Student: How can a small helical binder grip a site where a shallow nonpolar patch is bordered by acidic side chains and exposed backbone?

Tutor: It has to cover the patch while leaving buried polar groups with partners. Here the target is a bacterial mRNA interferase. All structures and binding changes are computer predictions, not laboratory measurements.

Student: These are the two chains.

Target: MKNDNLPKRGDIWLTNFDPTIGAEIRKIRPAIIISSDGIGRLPIKLIAPITDWKNYFNNDSWHIKIEPDLENNLSKVSTVDLLQIRGMDLQRLVKKIGVCSSEVMDKISAGIALLVEYEG

Starting minibinder: MREAEEEAYRLKREFEAMGDGGTRAEKEALARRVQAQMKRARREAKRHPEFAVQYHKLYMMLAIIFFKLRR

Here is the predicted structure of the unmutated complex.
């Protein structure tokens, strides 16, 4: 039985990236779920953090620009950091913010392919 | 760099012209050419670090096309 709360590929969730003691929310940052929905039974997803866009990111190949839109609910121009991909337990996912466009998801997949030297 | 860029955009135009109408064989043939250019772009980025980001952008554009052709 599928759960509407189950995190899915393309979702953007506020995510707790660090071990915390108590209710420390400064370590909570947006992240995008990049792993396929049907991979397995473990409560683990591959995610990439979303941070503020900086102009010097034009000089590297692993920051994917993402602009605010009605579905992603981001408040400002941001970036997906593909060097910070982590496998994370679903318990670290706090609240769904929105959904990333298929265009941006395609760029993310291409960026991952670049980083792992995929050749087909 | 100019030659790699020209070939990448030629392949992109071929993909766009094919649209939804290509046969499986045509898609596979274009995919092989796209894949070859992806490999070339990655090699050139290593050989020419001063243009690495530009080559990586070509790689990523081609990778999106490749994945769509292989869908």
């Amino acid at each position: 039985m599928k759960n509407d709360n189950l995190p899915k590929r393309g979702d953007i969730w506020l995510t707790n990236f660090d071990p915390t003691i108590g209710a420390e929310i400064r370590k909570i940052r947006p992240a995008i779920i990049i792993s396929s929905d049907g991979i397995g039974r473990l409560p683990i997803k591959l995610i990439a953090p979303i941070t503020d866009w900086k102009n010097y990111f034009n000089n590297d190949s692993w920051h994917i620009k993402i602009e605010p839109d009605l579905e992603n609910n981001l408040s400002k121009v941001s970036t997906v950091d593909l060097l910070q991909i982590r496998g994370m337990d679903l318990q670290r996912l706090v609240k769904k913010i929105g959904v990333c466009s298929s265009e941006v998801m395609d760029k993310i997949s291409a960026g991952i392919a670049l980083l792992v030297e995929y050749e087909g | 760099m100019r030659e790699a860029e020209e070939e990448a955009y030629r392949l992109k135009r071929e993909f766009e012209a094919m649209g939804d109408g290509g046969t499986r064989a045509e898609k596979e043939a274009l995919a092989r050419r796209v894949q070859a250019q992806m490999k070339r772009a990655r090699r050139e980025a290593k050989r020419h670090p001063e243009f690495a980001v530009q080559y990586h952008k070509l790689y990523m554009m081609l990778a999106i096309i490749f994945f769509k052709l292989r869908r």

What happens if we mutate the binder's methionine 60 to histidine and isoleucine 64 to lysine?

Tutor: Both sit in helix 3. Met60 contacts target Ala110, Gly111 and Leu114, while Ile64 meets target Asp106, Lys107 and Ala110. Predicted binding is much weaker, with no reliable pose. Polar replacements probably suit this nonpolar patch poorly, though either could be responsible.

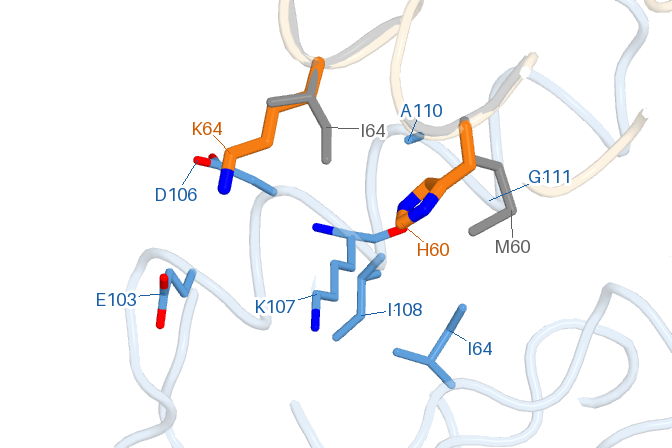
Methionine 60 to histidine and isoleucine 64 to lysine, overlaid on the parent pose near target Lys107 and Ala110, with old side chains gray, new ones orange and target residues blue. Here and below, any dashes link polar atoms that lie close in one sampled model; the text counts only contacts that most of the models share.

Student: What about methionine 60 to leucine with phenylalanine 66 to methionine?

Tutor: Met60 covers that patch, and Phe66, further along helix 3, rests against target Tyr118. Predicted affinity is far lower, and the placement is uncertain. Both replacements are hydrophobic, so shape may matter: leucine branches where methionine is slender.

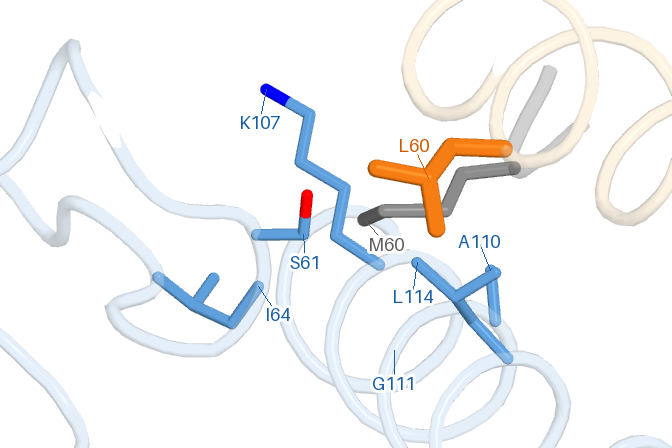
Methionine 60 to leucine, near target Ala110, Gly111 and Leu114.

Student: And glutamine 35 to arginine with histidine 56 to glutamine?

Tutor: Gln35, in helix 2, hydrogen-bonds to the backbone of target Glu119. His56, in helix 3, hydrogen-bonds to target Ser61 and touches Leu114. Predicted binding is stronger, so this becomes the parent sequence. Gln56 keeps those contacts, and Arg35 lies against target Glu119 and Gly120. Positive charge plausibly suits that acidic tail, but the mutations share the credit.

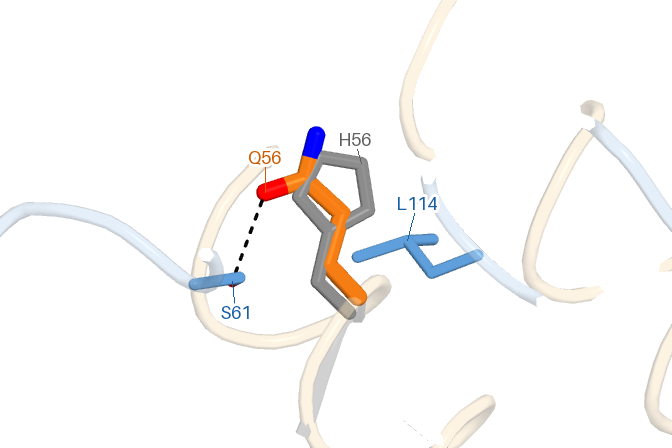
Histidine 56 to glutamine, beside target Ser61 and Leu114.

Student: How does tyrosine 59 to proline fare with phenylalanine 66 to tyrosine?

Tutor: Tyr59, in helix 3, contacts target Ala113 and Leu114 and hydrogen-bonds to the backbone of Ala113 and Tyr118. Phe66 touches target Tyr118 and Gly120. We expect a much weaker binder, with no dependable pose. Proline removes both ring and hydroxyl and probably distorts the helix.

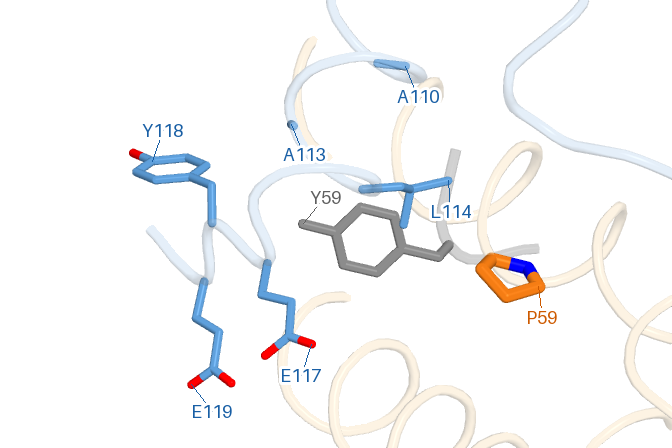
Tyrosine 59 to proline, near target Ala113, Leu114 and Tyr118.

Student: Suppose we take lysine 57 to arginine and arginine 70 to lysine.

Tutor: In helix 3, Lys57 hydrogen-bonds to the backbone of target Asn58, and Arg70 to target Tyr118. Predicted affinity is about the same, so the parent stays. Arg57 bonds to the target's Asp60 backbone instead, and Lys70 has no lasting contact. Keeping both charges may be enough.

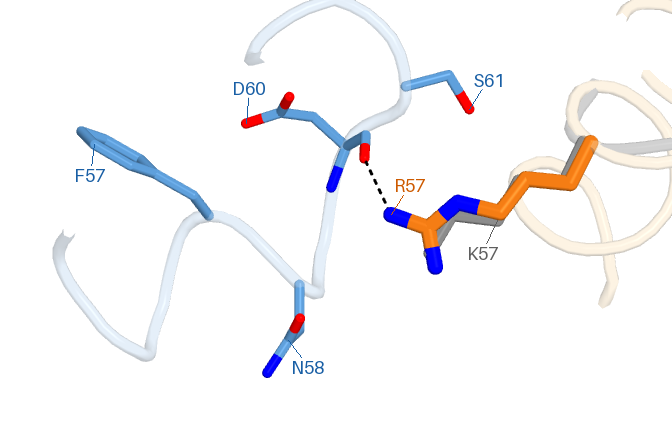
Lysine 57 to arginine, near target Asn58 and Asp60.

Student: What of alanine 63 to glycine with arginine 70 to tyrosine?

Tutor: Ala63, midway along helix 3, sits against target Ala110, and Arg70 bonds to target Tyr118. Predicted binding is far weaker, and no convincing complex emerges. Glycine loses a packing methyl and may loosen the helix, while tyrosine trades charge for bulk.

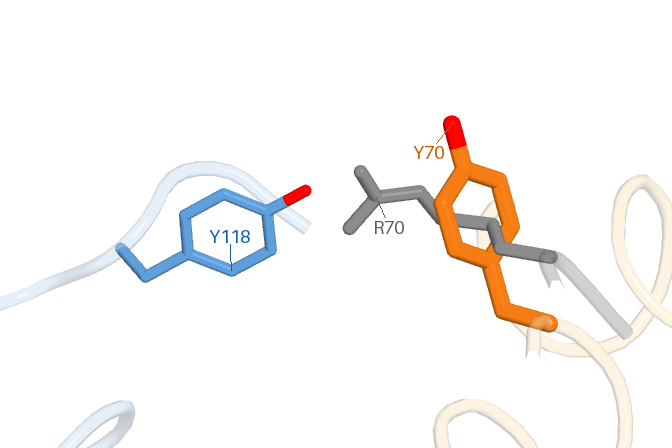
Arginine 70 to tyrosine, beside target Tyr118.

Student: And tyrosine 59 to arginine with alanine 63 to proline?

Tutor: These neighbors, a turn apart, cover target Ala110, Ala113 and Leu114. Predicted affinity is much lower, without a trustworthy pose. Burying a charge and kinking the helix are both plausible causes.

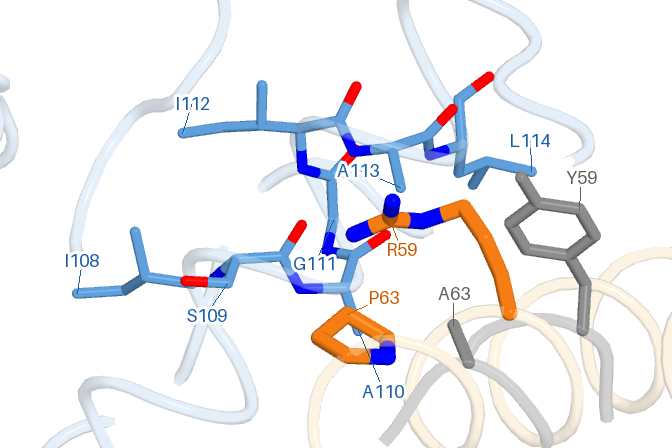
Tyrosine 59 to arginine and alanine 63 to proline, overlaid on the parent pose near target Ala110, Ala113 and Leu114.

Student: What do valine 53 to leucine and lysine 68 to glutamine do?

Tutor: Toward opposite ends of helix 3, Val53 contacts target Asn59 and Asp60, and Lys68 grazes target Asp106. Predicted binding is weaker. Leu53 keeps the same partners and Gln68 gains a hydrogen bond to Asp106, so the contacts don't explain it. Losing positive charge near that aspartate might contribute.

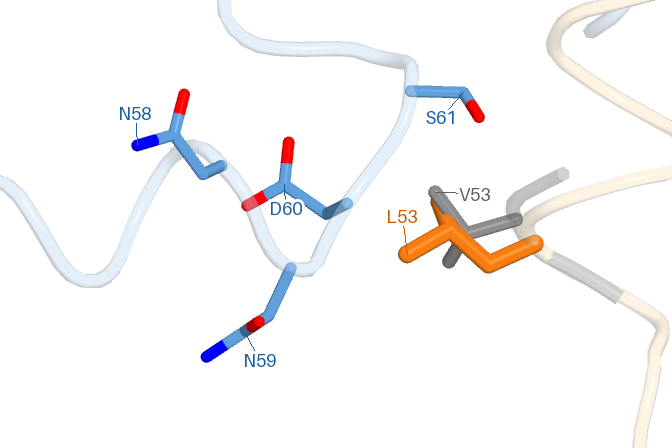
Valine 53 to leucine, beside target Asn59 and Asp60.

Student: How about arginine 42 to leucine with lysine 57 to arginine?

Tutor: Arg42, in helix 2, forms a salt bridge with target Glu119 and contacts Glu117, bonding to its backbone. Lys57 bonds to the target's Asn58 backbone. Predicted affinity is higher, and both mutations enter the parent sequence. Leu42 retains only the packing against target Glu117, while Arg57 bonds to the backbone of target Asn58 and Asp60. The salt bridge appears dispensable, perhaps because leucine packs at less cost in shedding water.

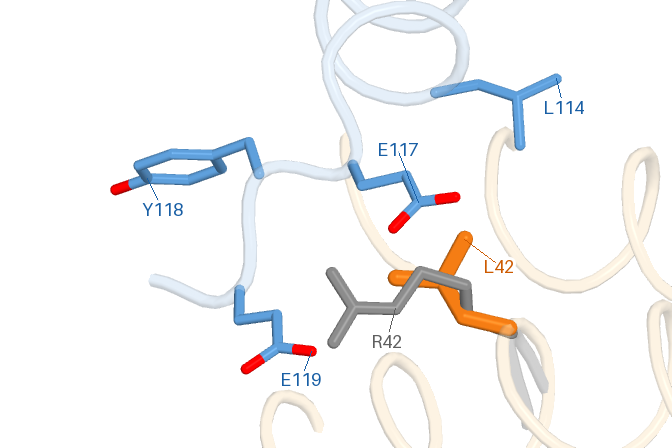
Arginine 42 to leucine, near target Glu117 and Glu119.

Student: And methionine 60 to glutamine with phenylalanine 67 to glutamine?

Tutor: Met60 covers target Ala110, Gly111 and Leu114, and Phe67, late in helix 3, meets target Ser109 and Tyr118. Predicted binding is essentially unchanged, and neither is kept. Gln60 preserves the packing and bonds to the target's Ser61 backbone, while Gln67 makes only glancing contacts. Glutamine is slender like methionine, unlike histidine or leucine, so shape may outweigh hydrophobicity at 60.

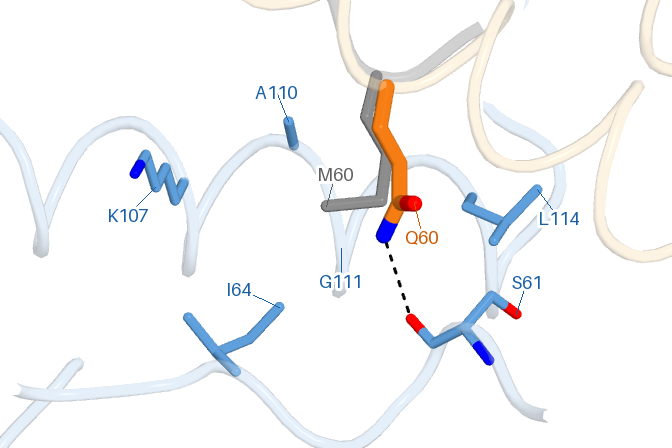
Methionine 60 to glutamine, near target Ser61, Ala110 and Leu114.

Student: What follows from leucine 42 to aspartate with arginine 71 to leucine?

Tutor: Leu42 leans on target Glu117, and the binder's terminal Arg71 brushes target Asp106. This design is expected to be a far weaker binder, with no settled pose. Aspartate probably repels the nearby glutamates, and losing Arg71 removes a positive charge beside another acid.

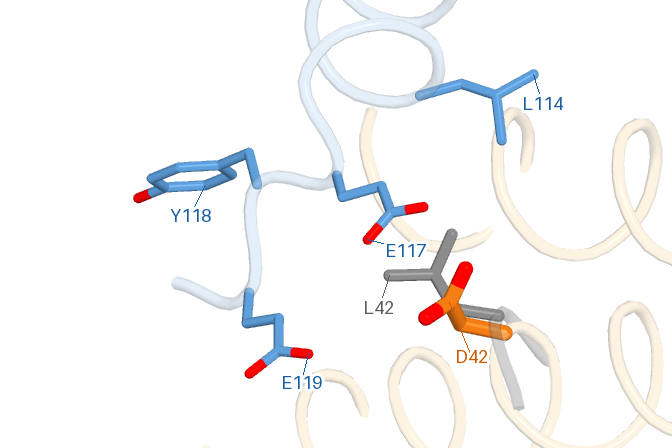
Leucine 42 to aspartate, overlaid on the parent pose near target Glu117 and Glu119.

Student: Consider arginine 35 to serine with tyrosine 59 to leucine.

Tutor: Arg35 bonds to the backbone of target Glu119 and Gly120, and Tyr59 to that of Ala113 and Tyr118. Predicted binding is much weaker, leaving the pose unresolved. Serine is probably too short to reach, and leucine has no hydroxyl. Every replacement of Tyr59 has accompanied a large predicted loss, though always alongside another mutation.

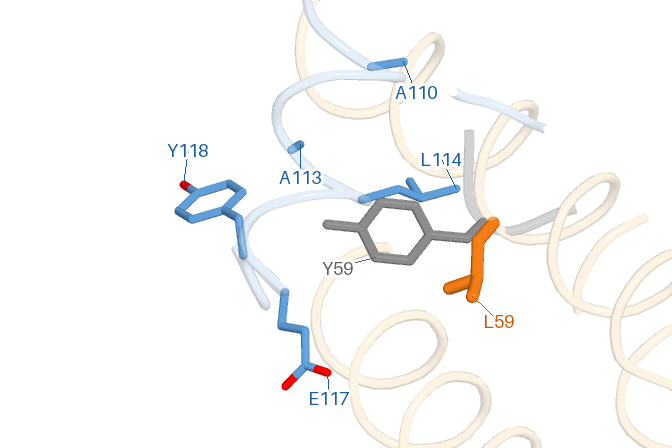
Tyrosine 59 to leucine, near target Ala113, Leu114 and Tyr118.

Student: What about threonine 23 to serine with arginine 57 to lysine?

Tutor: Thr23 lies in a binder loop with no persistent target contact, and Arg57 bonds to target Asn58 and Asp60. Predicted affinity holds about level, so the parent stands. Ser23 also stays clear, and Lys57 keeps only the Asn58 backbone bond. This hints that the earlier gain owed more to Leu42 than to Arg57.

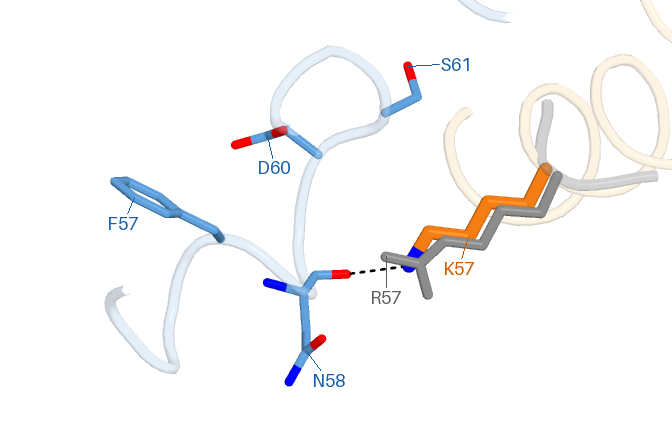
Arginine 57 to lysine, near target Asn58 and Asp60.

Student: And lysine 39 to tyrosine with arginine 57 to serine?

Tutor: Lys39, in helix 2, lies against target Glu119, while Arg57 reaches the target's Asn58 and Asp60 backbone. The result is expected to be a weaker binder. Tyr39 still touches Glu119, but Ser57 has no stable contact. Binder Arg35 also loses its bond to target Gly120, and binder Val53 its contact with target Asp60. Lost reach and positive charge are likely factors.

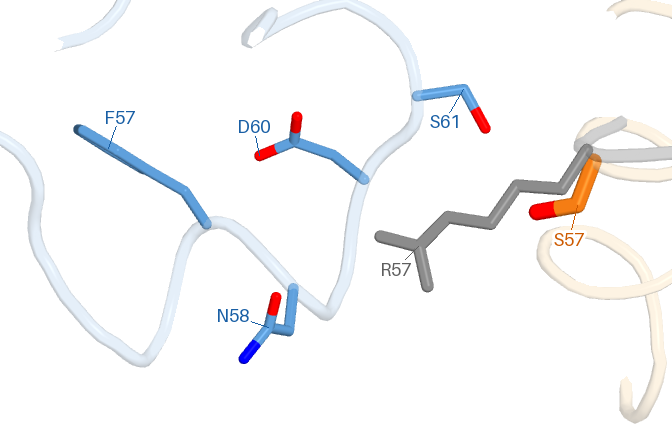
Arginine 57 to serine, near target Asn58 and Asp60.

Student: What if lysine 39 to tyrosine comes with glutamine 56 to isoleucine?

Tutor: Lys39 contacts target Glu119, and Gln56 hydrogen-bonds to target Ser61 beside Leu114. Predicted affinity is far lower, with no credible pose. Since the previous design stayed docked with Tyr39, suspicion falls on isoleucine, which cannot bond to Ser61 as histidine and glutamine do.

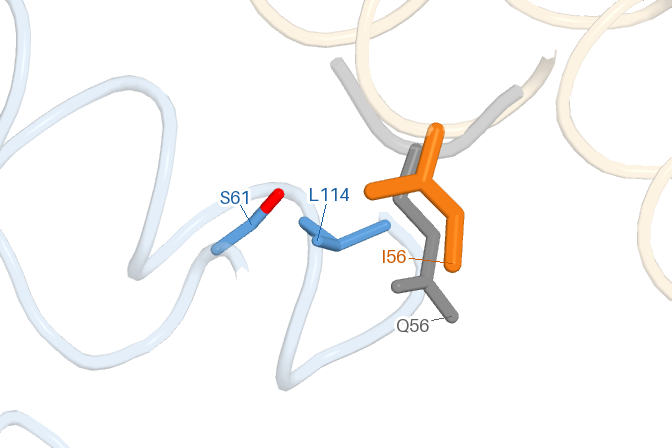
Glutamine 56 to isoleucine, beside target Ser61 and Leu114.

Student: How do lysine 12 to glutamate and phenylalanine 66 to leucine fare?

Tutor: Lys12, in helix 1, has no regular target contact, and Phe66 rests on target Tyr118 and Gly120. Predicted binding is stronger, giving a new parent sequence. Glu12 remains off the interface, and Leu66 only skims those two residues. Binder Phe67 now reaches target Ala110, and binder Arg70 bonds to target Tyr118. Less bulk at 66 may let the helix settle, though Glu12 could contribute, and methionine here appeared in a much weaker predicted binder.

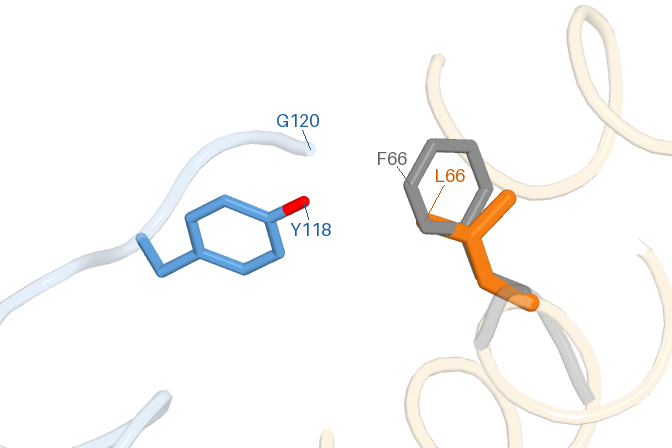
Phenylalanine 66 to leucine, near target Tyr118 and Gly120.

Student: And arginine 57 to lysine with arginine 70 to lysine?

Tutor: Arg57 bonds to the target's Asn58 backbone, and Arg70 to target Tyr118. There is little change in predicted affinity, so the parent remains. Lys57 keeps its bond, while Lys70 just brushes Tyr118, suggesting that the bond from 70 adds little.

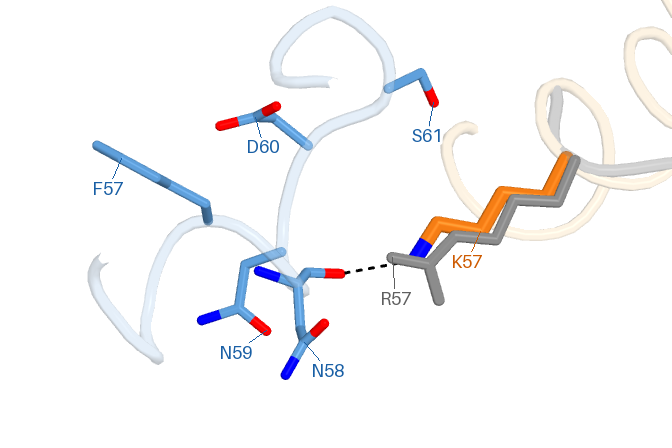
Arginine 57 to lysine, near target Asn58 and Asp60.

Student: Which design comes out best overall?

Tutor: The one carrying Glu12, Arg35, Leu42, Gln56, Arg57 and Leu66. Its predicted binding is far stronger than the starting design's, with a confidently modelled interface.

Final sequence: MREAEEEAYRLEREFEAMGDGGTRAEKEALARRVRAQMKRALREAKRHPEFAVQYQRLYMMLAIILFKLRR

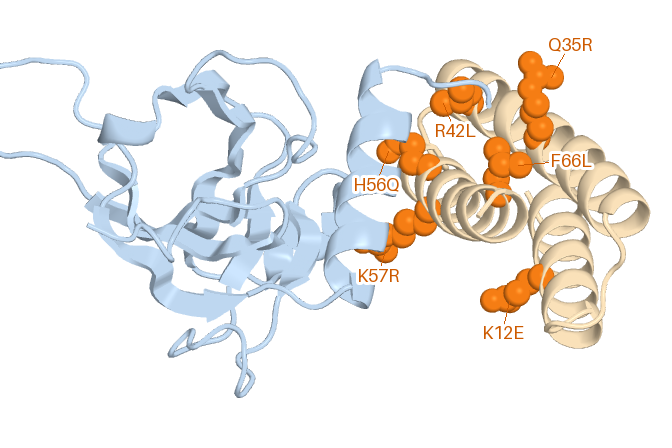
The final complex, with the target pale blue, the binder pale orange and side chains that differ from the start as orange spheres.

Student: So what does this target want from a binder?

Tutor: The predictions favor an intact helix 3 across target Ala110, Ala113 and Leu114. On the binder, that means tyrosine at 59 for packing and backbone bonds, slender methionine or perhaps glutamine at 60, small alanine at 63 and isoleucine at 64. Position 56 suits a hydrogen-bonding partner for target Ser61, and 57 a long, positive side chain reaching the target's Asn58 backbone. Leucine fits at 66.

Along the target's acidic tail, they favor binder Arg35, Lys39 and Leu42, with Lys46 forming a salt bridge to target Glu117. Binder Arg71 forms another with target Asp106. They disfavor proline or glycine in helix 3, charge on the nonpolar patch, a nonpolar residue at 56 and an acid at 42. Because the mutations came in pairs, each of these preferences is an inference.